Substitutions in a nanobody directed against a SnoaL-like domain

The site on this SnoaL-like domain-containing protein from a Deltaproteobacteria bacterium posed a mixed chemical problem: a binder had to accommodate aromatic and aliphatic side chains, charges of both signs and exposed backbone, spread across strands, loops and helices. All structures and effects described here were computed, not measured experimentally.

Target: MVPARSSTREPAMKQNDTSERNKAIVRALYEAYNRRDYEAAFAHKAEDYTIEVTGTSWVSGRFQGRDYVRHELLPRVFPEGVTFRLRNLVAEGDVVMAEWENEAHRGGSVYRGRAVEVFEFDGDKIKRVRAYVDPAPQMAFFGEQPPASR

Starting nanobody: QVQLQESGGGLVQAGGSLRLSCAASGRTFNLNTMGWFRQAPGKEREFVTAIRWFDGITNYADSVKGRFTISRDNAKNTAYLQMNSLKPEDTAVYYCAGITFGFRLKEEYVDYWGQGTQVTVSS

Predicted starting complex, target first:
């Protein structure tokens, strides 16, 4: 007769340590954004990480590459930086979910957004991000097309 | 950085069907919207259809709604245009188009163009 109990499972302490480590990485990421320290903000993102931003505005879509997002995308979307206020941070295994509000200034106007951002980890590196952004303020501020460039 | 290559054009009788393909290569992950424009002889190039890659939102010109269907094969980085119930006024060079940002395909915002493929619909 096969025993009623399951066999060996991973210790709860090890799984809790992983979740707490991942949450600490994500919390530090937002703190780094808030002080404009982009080296720190991107330190735990994998070189080939991807980000998906929901909505139908010009900032919405899928993008790949830590260096691309840091040096090309972020300055175009938030040329004067972005500030986050973290509401809730929860984790399960390699997944962290962060609920926040953000604020960005752009040419004398102010964007105020809210979202849930989902981080998928591979080890201690963020591999995939999905930002579920409130589409109404996003569309109202950003519109369908990027600003005319040079 | 992104190359677009069309195929599938040709000559077809009115009421017939054609399927165009547009294969994207290069830095395709950041190519968020693809679609088609067309240019008939003596006319300006006009929007036909677009699809946004990550959520599949589609948009069609009124003149082709119900007859044309755009789709995407993510694994092949290829967009398809199924053209049914073709009419002589659909005769044009069809250009695949792509943009990095946004989902509204307007000629002035297109980042990448294919070379075009001829579609001729005889009566």
């Amino acid at each position: 007769m096969v025993p009623a109990r399951s066999s060996t499972r991973e210790p709860a302490m090890k799984q809790n340590d992983t979740s707490e480590r991942n949450k600490a990485i994500v919390r530090a990421l937002y703190e780094a954004y808030n002080r404009r320290d982009y080296e720190a903000a991107f330190a735990h993102k994998a070189e080939d990480y991807t980000i998906e931003v929901t909505g139908t505005s010009w900032v919405s879509g899928r993008f790949q590459g830590r260096d691309y997002v840091r040096h090309e995308l972020l300055p175009r979307v938030f040329p004067e930086g972005v500030t986050f206020r973290l509401r809730n941070l929860v984790a399960e295994g390699d997944v962290v979910m962060a609920e926040w509000e953000n604020e960005a200034h752009r040419g004398g106007s102010v964007y105020r957004g809210r979202a849930v951002e989902v981080f998928e980890f591979d080890g201690d590196k963020i591999k995939r991000v999905r930002a579920y952004v409130d589409p109404a303020p996003q569309m109202a501020f950003f519109g369908e097309q990027p600003p005319a460039s040079r | 950085q992104v190359q677009l290559q069309e195929s599938g054009g040709g000559l077809v009788q009115a009421g017939g069907s054609l399927r165009l393909s547009c294969a994207a290569s290069g830095r395709t992950f950041n190519l968020n919207t693809m679609g088609w424009f067309r240019q008939a002889p003596g006319k300006e190039r006009e929007f036909v259809t677009a699809i946004r890659w990550f959520d599949g939102i589609t948009n069609y010109a009124d003149s082709v709604k119900g007859r044309f269907t755009i789709s995407r094969d993510n694994a092949k980085n290829t967009a398809y245009l199924q053209m049914n119930s073709l009419k002589p006024e659909d005769t044009a060079v069809y250009y695949c188009a792509g943009i990095t940002f946004g989902f509204r395909l307007k000629e002035e915002y297109v980042d990448y163009w294919g070379q075009g493929t001829q579609v001729t619909v005889s009566s």

Residues were numbered sequentially along each chain, not by an antibody convention. Every substitution was made in the binder, and each trial was built on and compared with the running best.

Trial 1 made Gly102→Phe in CDR3, where glycine grazed the target's Trp58 and Glu144. Predicted binding was reduced, and the starting design was retained. The variant could not be placed reliably, suggesting little room for a ring or a need for glycine's flexibility.

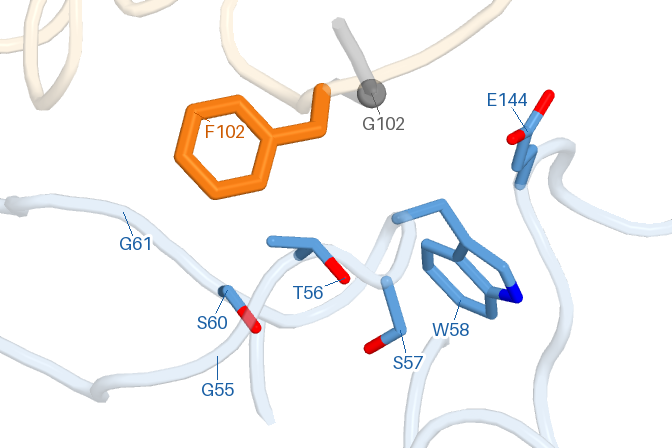
Gly102→Phe near target Trp58 and Glu144, with the old side chain gray, the new one orange and target residues blue. The close-ups each come from a single predicted structure, whose polar contacts are dashed; only those that persist from model to model count as bonds in the text.

Trial 2 combined Arg52→Asn, Gly102→Ala and Tyr109→Phe. Arg52 had hydrogen-bonded to the target's Gly55 backbone and touched Thr56, Gly102 had skimmed Trp58 and Glu144, and Tyr109 had rested against Gln145. The variant ranked far lower and was discarded. Its placement was uncertain; the shorter asparagine may have fallen short of Gly55, but no substitution was isolated.

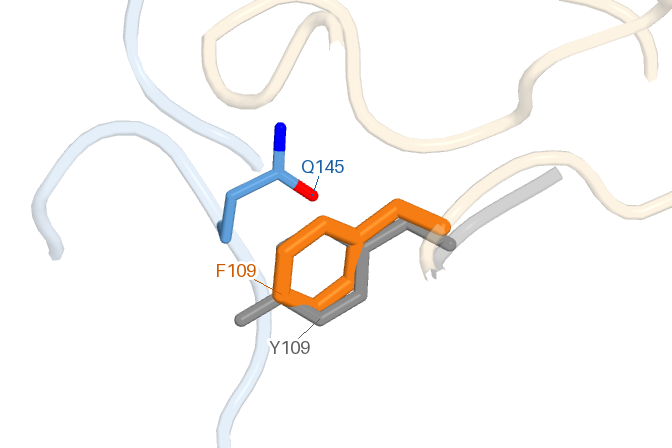
Tyr109→Phe beside target Gln145, with the variant overlaid on the earlier pose.

Trial 3 introduced Asn32→Tyr, Phe54→Glu and Phe101→Val. Asn32 had touched the target's Gly61 and bonded to the Arg62 backbone, Phe54 had covered Glu52, Thr54, Gly61 and Arg62, and Phe101 had nestled among Trp58, Phe63, Leu73 and Arg76. The set was predicted to be very harmful and was dropped. No dependable pose emerged, possibly because both rings were lost and a carboxylate was placed near the target's Glu52.

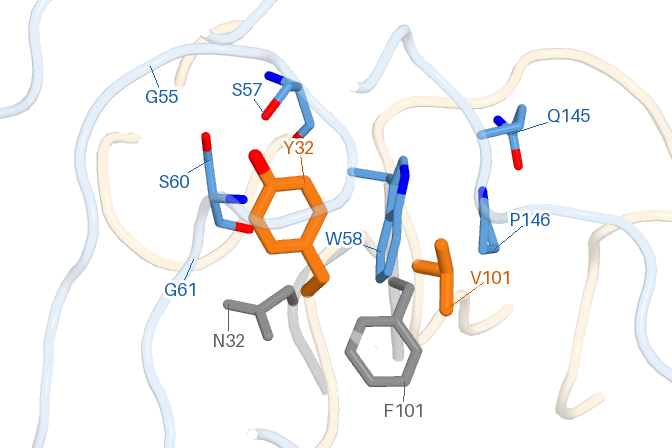
Phe101→Val and Asn32→Tyr overlaid on the earlier pose, near target Trp58, Ser60 and Gly61.

Trial 4 paired Asn32→Gln, at the residue touching the target's Gly61 and Arg62 backbone, with Val110→Ile, which had no lasting contact. The pair ranked higher and became the running best. Gln32 kept the backbone hydrogen bond, Ile110 made no steady contact, and the binder's Arg72 no longer lay close to the target's Arg62. Relief of that repulsion may have helped, though neither substitution could be credited alone.

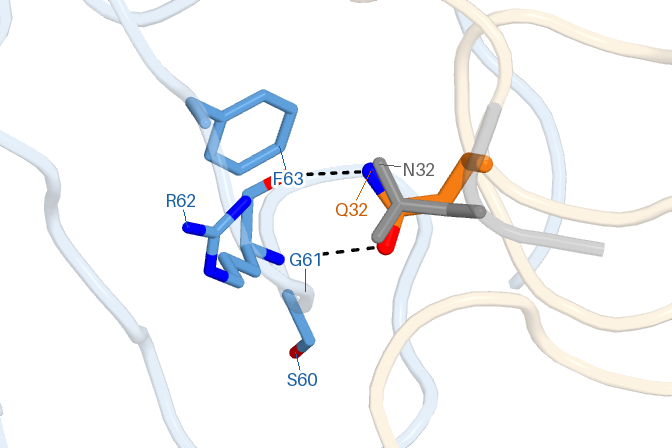
Asn32→Gln beside target Gly61, Arg62 and Phe63.

Trial 5 tested Gln32→Pro, replacing the residue bonded to the target's Arg62 backbone. This was predicted to diminish binding sharply, so glutamine stayed. No reliable pose was found; proline cannot donate a hydrogen bond and may also have distorted CDR1.

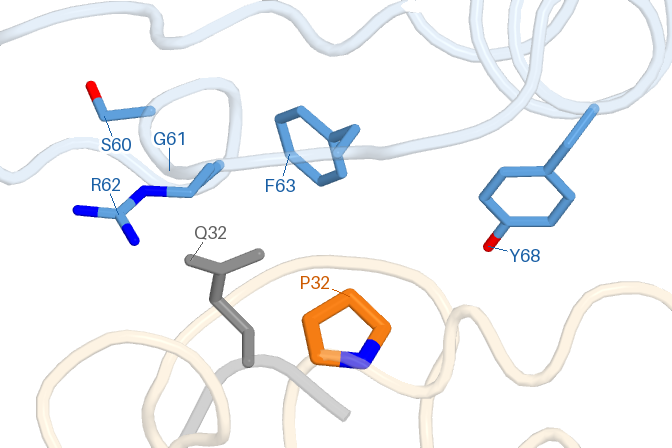
Gln32→Pro near target Gly61, Arg62 and Phe63.

Trial 6 made Ile57→Leu at a CDR2 position without steady target contact. Predicted binding was greatly improved, and leucine was carried forward. It only brushed the target's Thr56, too little to explain the gain. Moving the branch away from the backbone may have let the loop settle better.

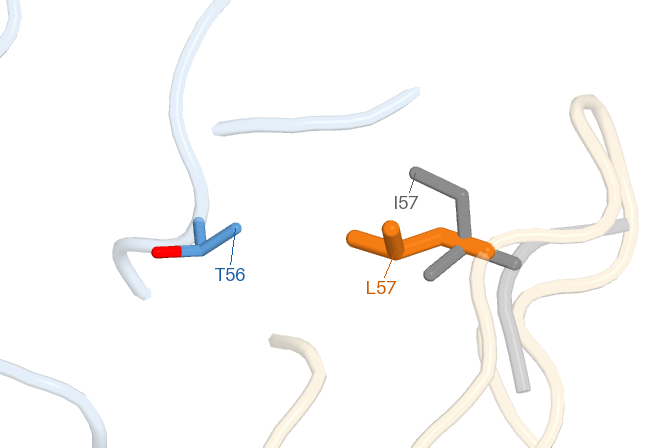
Ile57→Leu beside target Thr56.

Trial 7 combined Phe101→Arg and Phe103→Tyr. Phe101 now reached the target's Pro146 as well as its earlier partners, and Phe103 lay against Thr56. The pair ranked far lower and was set aside. The pose was unresolved, plausibly because arginine brought charge into a largely nonpolar patch beside the target's Arg76, although the tyrosine may have contributed.

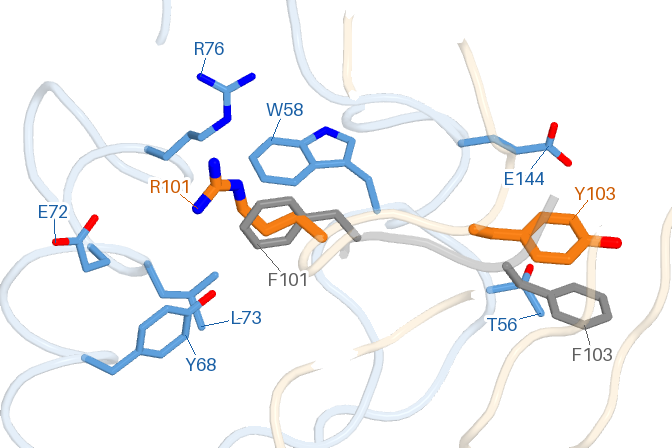
Phe101→Arg and Phe103→Tyr near target Thr56, Trp58, Leu73 and Arg76.

Trial 8 introduced Phe54→Ile, Gly102→Tyr and Phe103→Ile. On the target, Phe54 had touched Glu52, Gly61 and Arg62, Gly102 had grazed Ser57, Trp58 and Glu144, and Phe103 had met Thr56. Predicted binding fell steeply, and none was kept. The variant lacked a credible pose, consistent with the earlier ring at 102, though losing the phenylalanines may also have mattered.

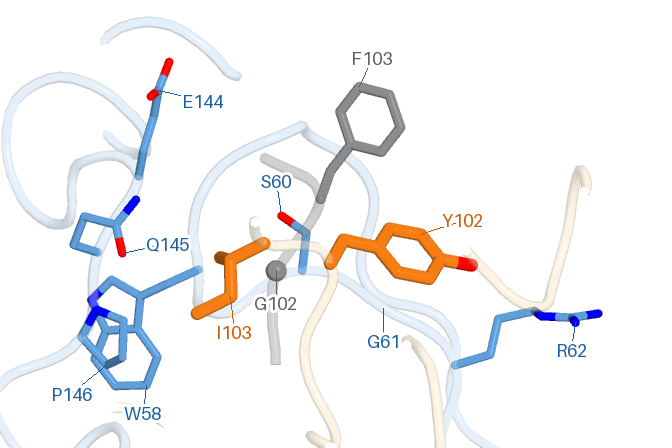
Gly102→Tyr and Phe103→Ile near target Trp58, Glu144 and Gln145.

Trial 9 made Phe29→Asp in CDR1. The ring had initially touched the target's Thr50, Arg62, Phe63 and Gln64, but no longer held any steady contact. The substitution was predicted to be helpful and joined the running best. Asp29 had no steady partner either, but the binder's Asn30 regained its hydrogen bond to the target's Gln64 backbone. Replacing an idle hydrophobic ring perhaps let the loop sit better.

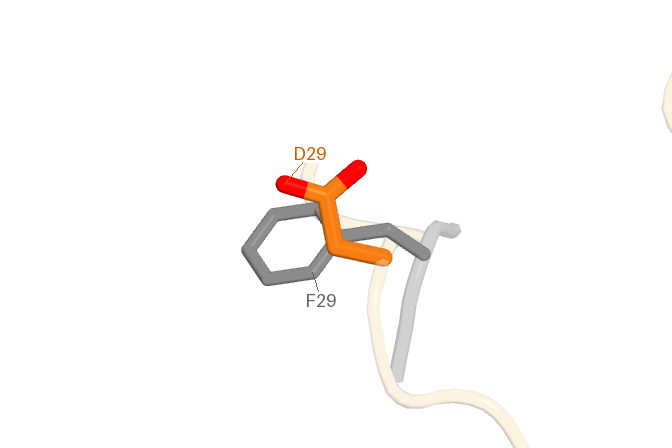
Phe29→Asp, with no target residue close enough to be drawn.

Trial 10 paired Phe101→Gly with Arg104→Asp. Phe101 had occupied the target's Trp58 patch, while Arg104 had lain against Glu144, formed a salt bridge with it and made a backbone hydrogen bond to Gln145. The pair was predicted to be severely harmful and was rejected. No trustworthy pose remained, probably because the patch was emptied, an acid faced Glu144, or both.

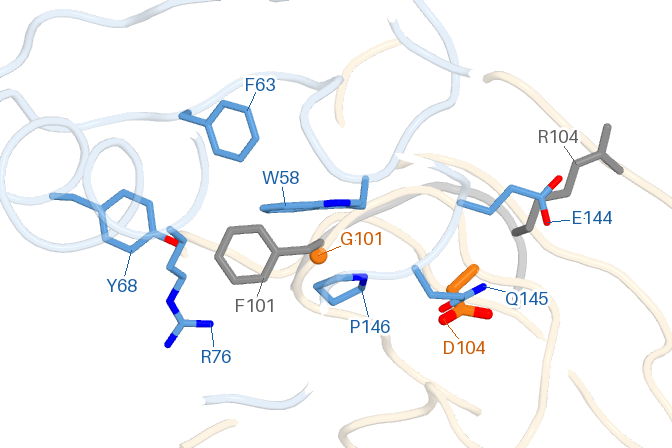
Phe101→Gly and Arg104→Asp overlaid on the earlier pose, near target Trp58, Phe63 and Glu144.

Trial 11 tested Phe54→Tyr at the ring lying over the target's Glu52, Gly61 and Arg62. Predicted binding was essentially unchanged, and phenylalanine stayed. Tyrosine kept the same partners, and the binder's Lys106 came to touch the target's Gln145. The ring seemed to do the work, with the hydroxyl merely tolerated.

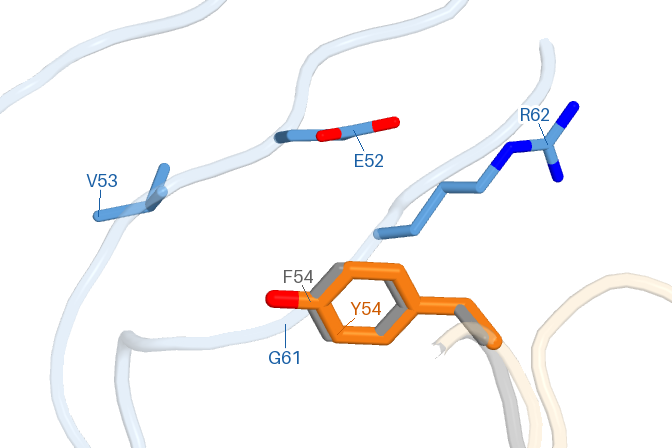
Phe54→Tyr beside target Glu52, Gly61 and Arg62.

Trial 12 combined Asn30→Ser, Phe103→Tyr and Tyr109→Gln. Asn30 had bonded to the target's Gln64 backbone and touched Tyr68, while Phe103 had met Thr56 and Tyr109 had met Gln145. The variant ranked much lower and was not kept. Tyr103 and Gln109 retained those partners and the binder's Lys106 reached Gln145, but Ser30 lost its contacts. Serine's shorter reach was a plausible, unisolated cause.

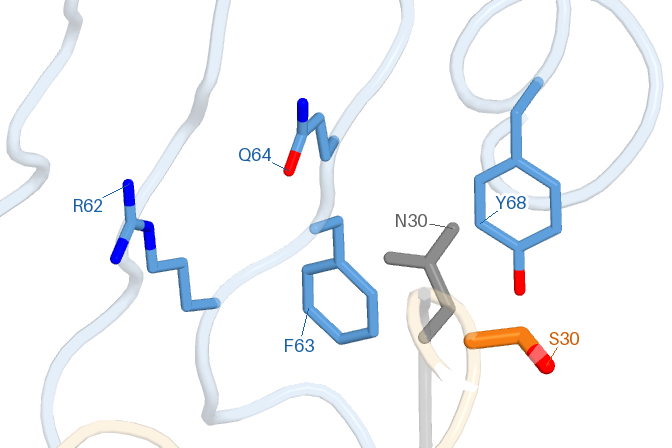
Asn30→Ser near target Gln64 and Tyr68.

Trial 13 made the reversion Gln32→Asn, where glutamine bonded to the target's Arg62 backbone and now touched Phe63. It was predicted to diminish binding, and glutamine was retained. Asn32 bonded to the Ser60 backbone instead and lost Phe63, suggesting that the extra methylene positioned the amide better in this design.

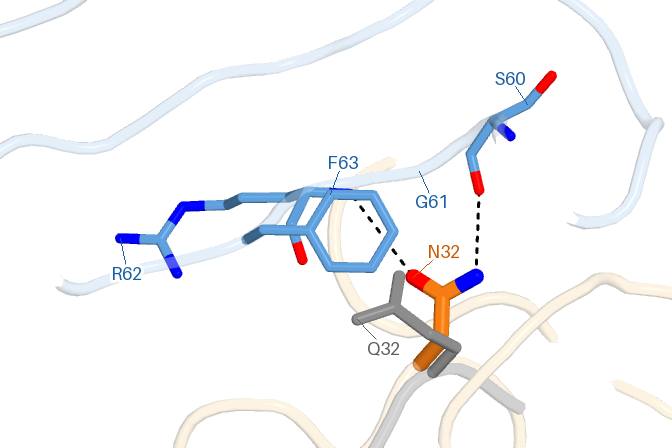
Gln32→Asn beside target Ser60, Arg62 and Phe63.

Trial 14 introduced Asp29→Thr, Ile99→Gln and Arg104→His. The first two positions had no steady contacts, whereas Arg104 had engaged the target's Glu144 and Gln145. The set was predicted to boost binding and became the running best. Thr29 touched the target's Gln64, Gln99 hydrogen-bonded to Gln145, and the binder's Tyr109 reached Pro146. His104 lost the salt bridge but kept the Glu144 contact and the backbone hydrogen bond to Gln145. The new contacts apparently outweighed any loss, though their shares were unknown.

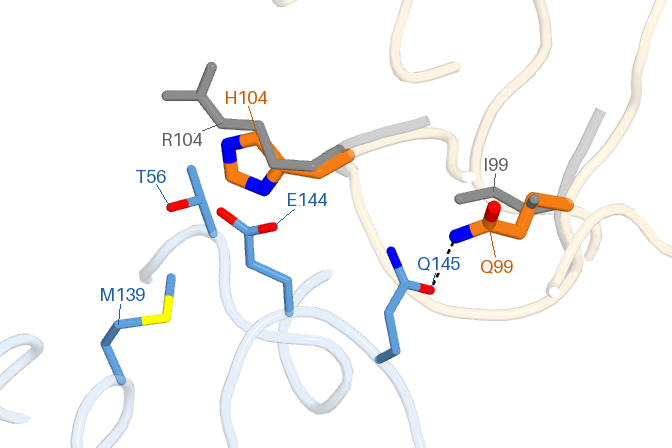
Arg104→His and Ile99→Gln near target Glu144 and Gln145.

Trial 15 combined Phe101→Pro, Leu105→Asn and Tyr109→Leu. Phe101 had filled the target's Trp58 patch, Leu105 had brushed Gln145, and Tyr109 had covered Gln145 and Pro146. Predicted binding was greatly reduced, and the set was dropped. Asn105 hydrogen-bonded to Gln145, but Pro101 lost Pro146, Leu109 lost Gln145, and the binder's Gln99 and His104 lost their contacts. This spread suggested that CDR3 had shifted.

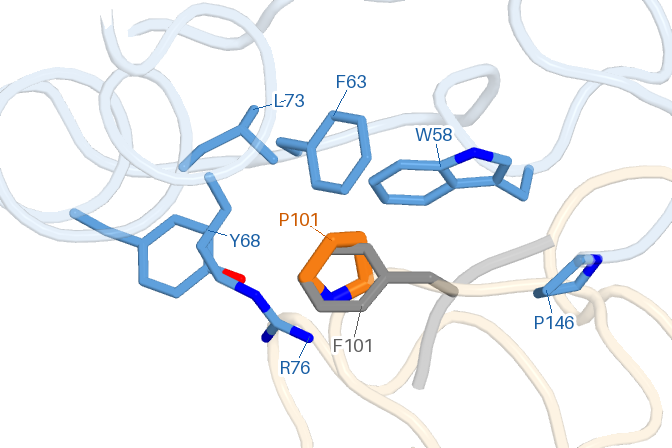
Phe101→Pro among target Trp58, Phe63, Leu73, Arg76 and Pro146.

Trial 16 made Gln32→Trp, Phe101→Gln and Gly102→Met. The old residues had respectively engaged the target's Arg62 and Phe63, occupied the Trp58 patch, and skimmed Ser57, Trp58 and Glu144. The variant ranked far lower and was discarded. It could not be positioned with confidence; crowding at 32 or 102 and polarity at 101 were all possible causes.

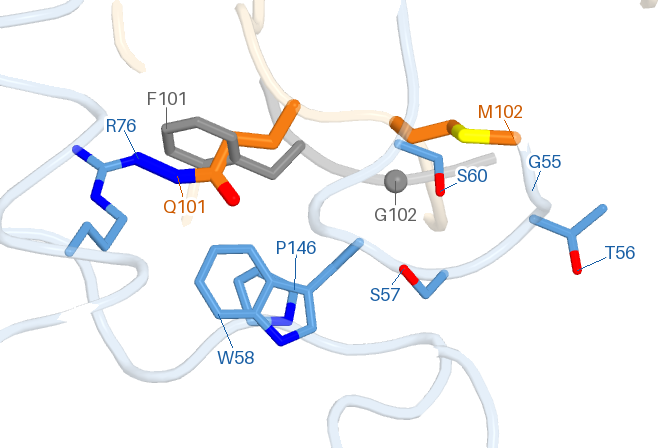
Phe101→Gln and Gly102→Met near target Ser57, Trp58 and Arg76.

Trial 17 tested Phe101→Leu, where the ring touched the target's Trp58, Phe63, Leu73, Arg76 and Pro146. The substitution was predicted to be harmless but no better, so phenylalanine remained. Leucine lost Leu73 and Arg76 yet kept the others, implying that a sizeable hydrophobic side chain sufficed without aromaticity.

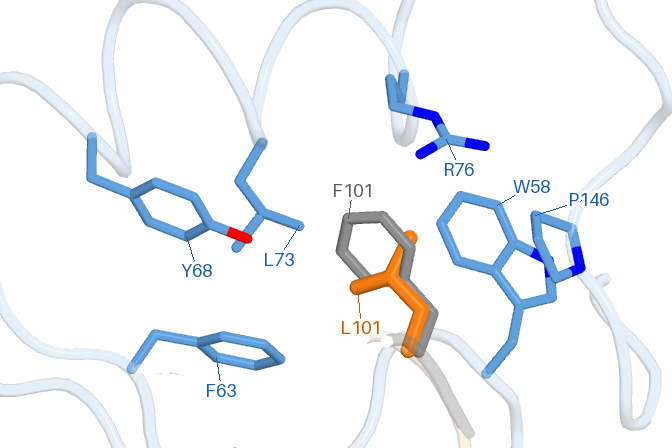
Phe101→Leu among target Trp58, Phe63 and Pro146.

The overall best design came from trial 14 and carried Phe29→Thr, Asn32→Gln, Ile57→Leu, Ile99→Gln, Arg104→His and Val110→Ile. It ranked far higher than the start, with a confidently predicted interface.

Final nanobody: QVQLQESGGGLVQAGGSLRLSCAASGRTTNLQTMGWFRQAPGKEREFVTAIRWFDGLTNYADSVKGRFTISRDNAKNTAYLQMNSLKPEDTAVYYCAGQTFGFHLKEEYIDYWGQGTQVTVSS

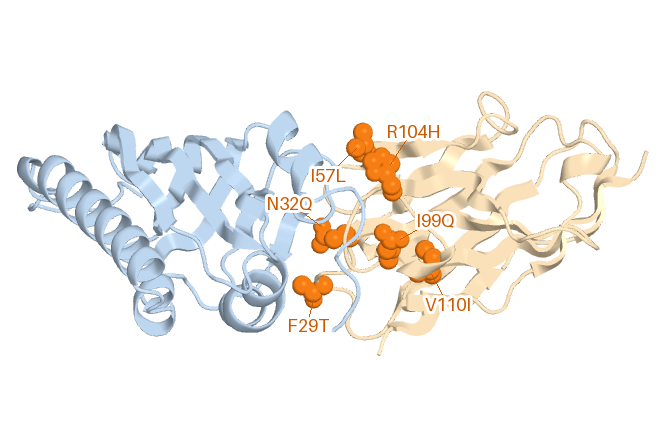
The final complex, with the target pale blue, the binder pale orange and side chains that differ from the start as orange spheres.

The predictions favored a binder that joined nonpolar packing to hydrogen bonds with the target's backbone. Binder position 101 suited phenylalanine or leucine against the target's Trp58, Phe63 and Pro146, and position 54 suited phenylalanine or tyrosine over Glu52, Gly61 and Arg62. The binder's Asn30, Gln32 and Arg52 reached the backbone of target Gln64, Arg62 and Gly55, respectively. Gln99, His104 and Tyr109 held the target's Glu144–Pro146 loop without needing a salt bridge, and Phe103 covered Thr56. At the margins, the predictions favored leucine at binder position 57, a small polar residue at 29 and glycine at 102. They disfavored a ring at 102 and proline at 32 and, on the weaker evidence of combined substitutions, small or polar residues at 101, shorter side chains at 30 and 52, and acids facing the target's glutamates.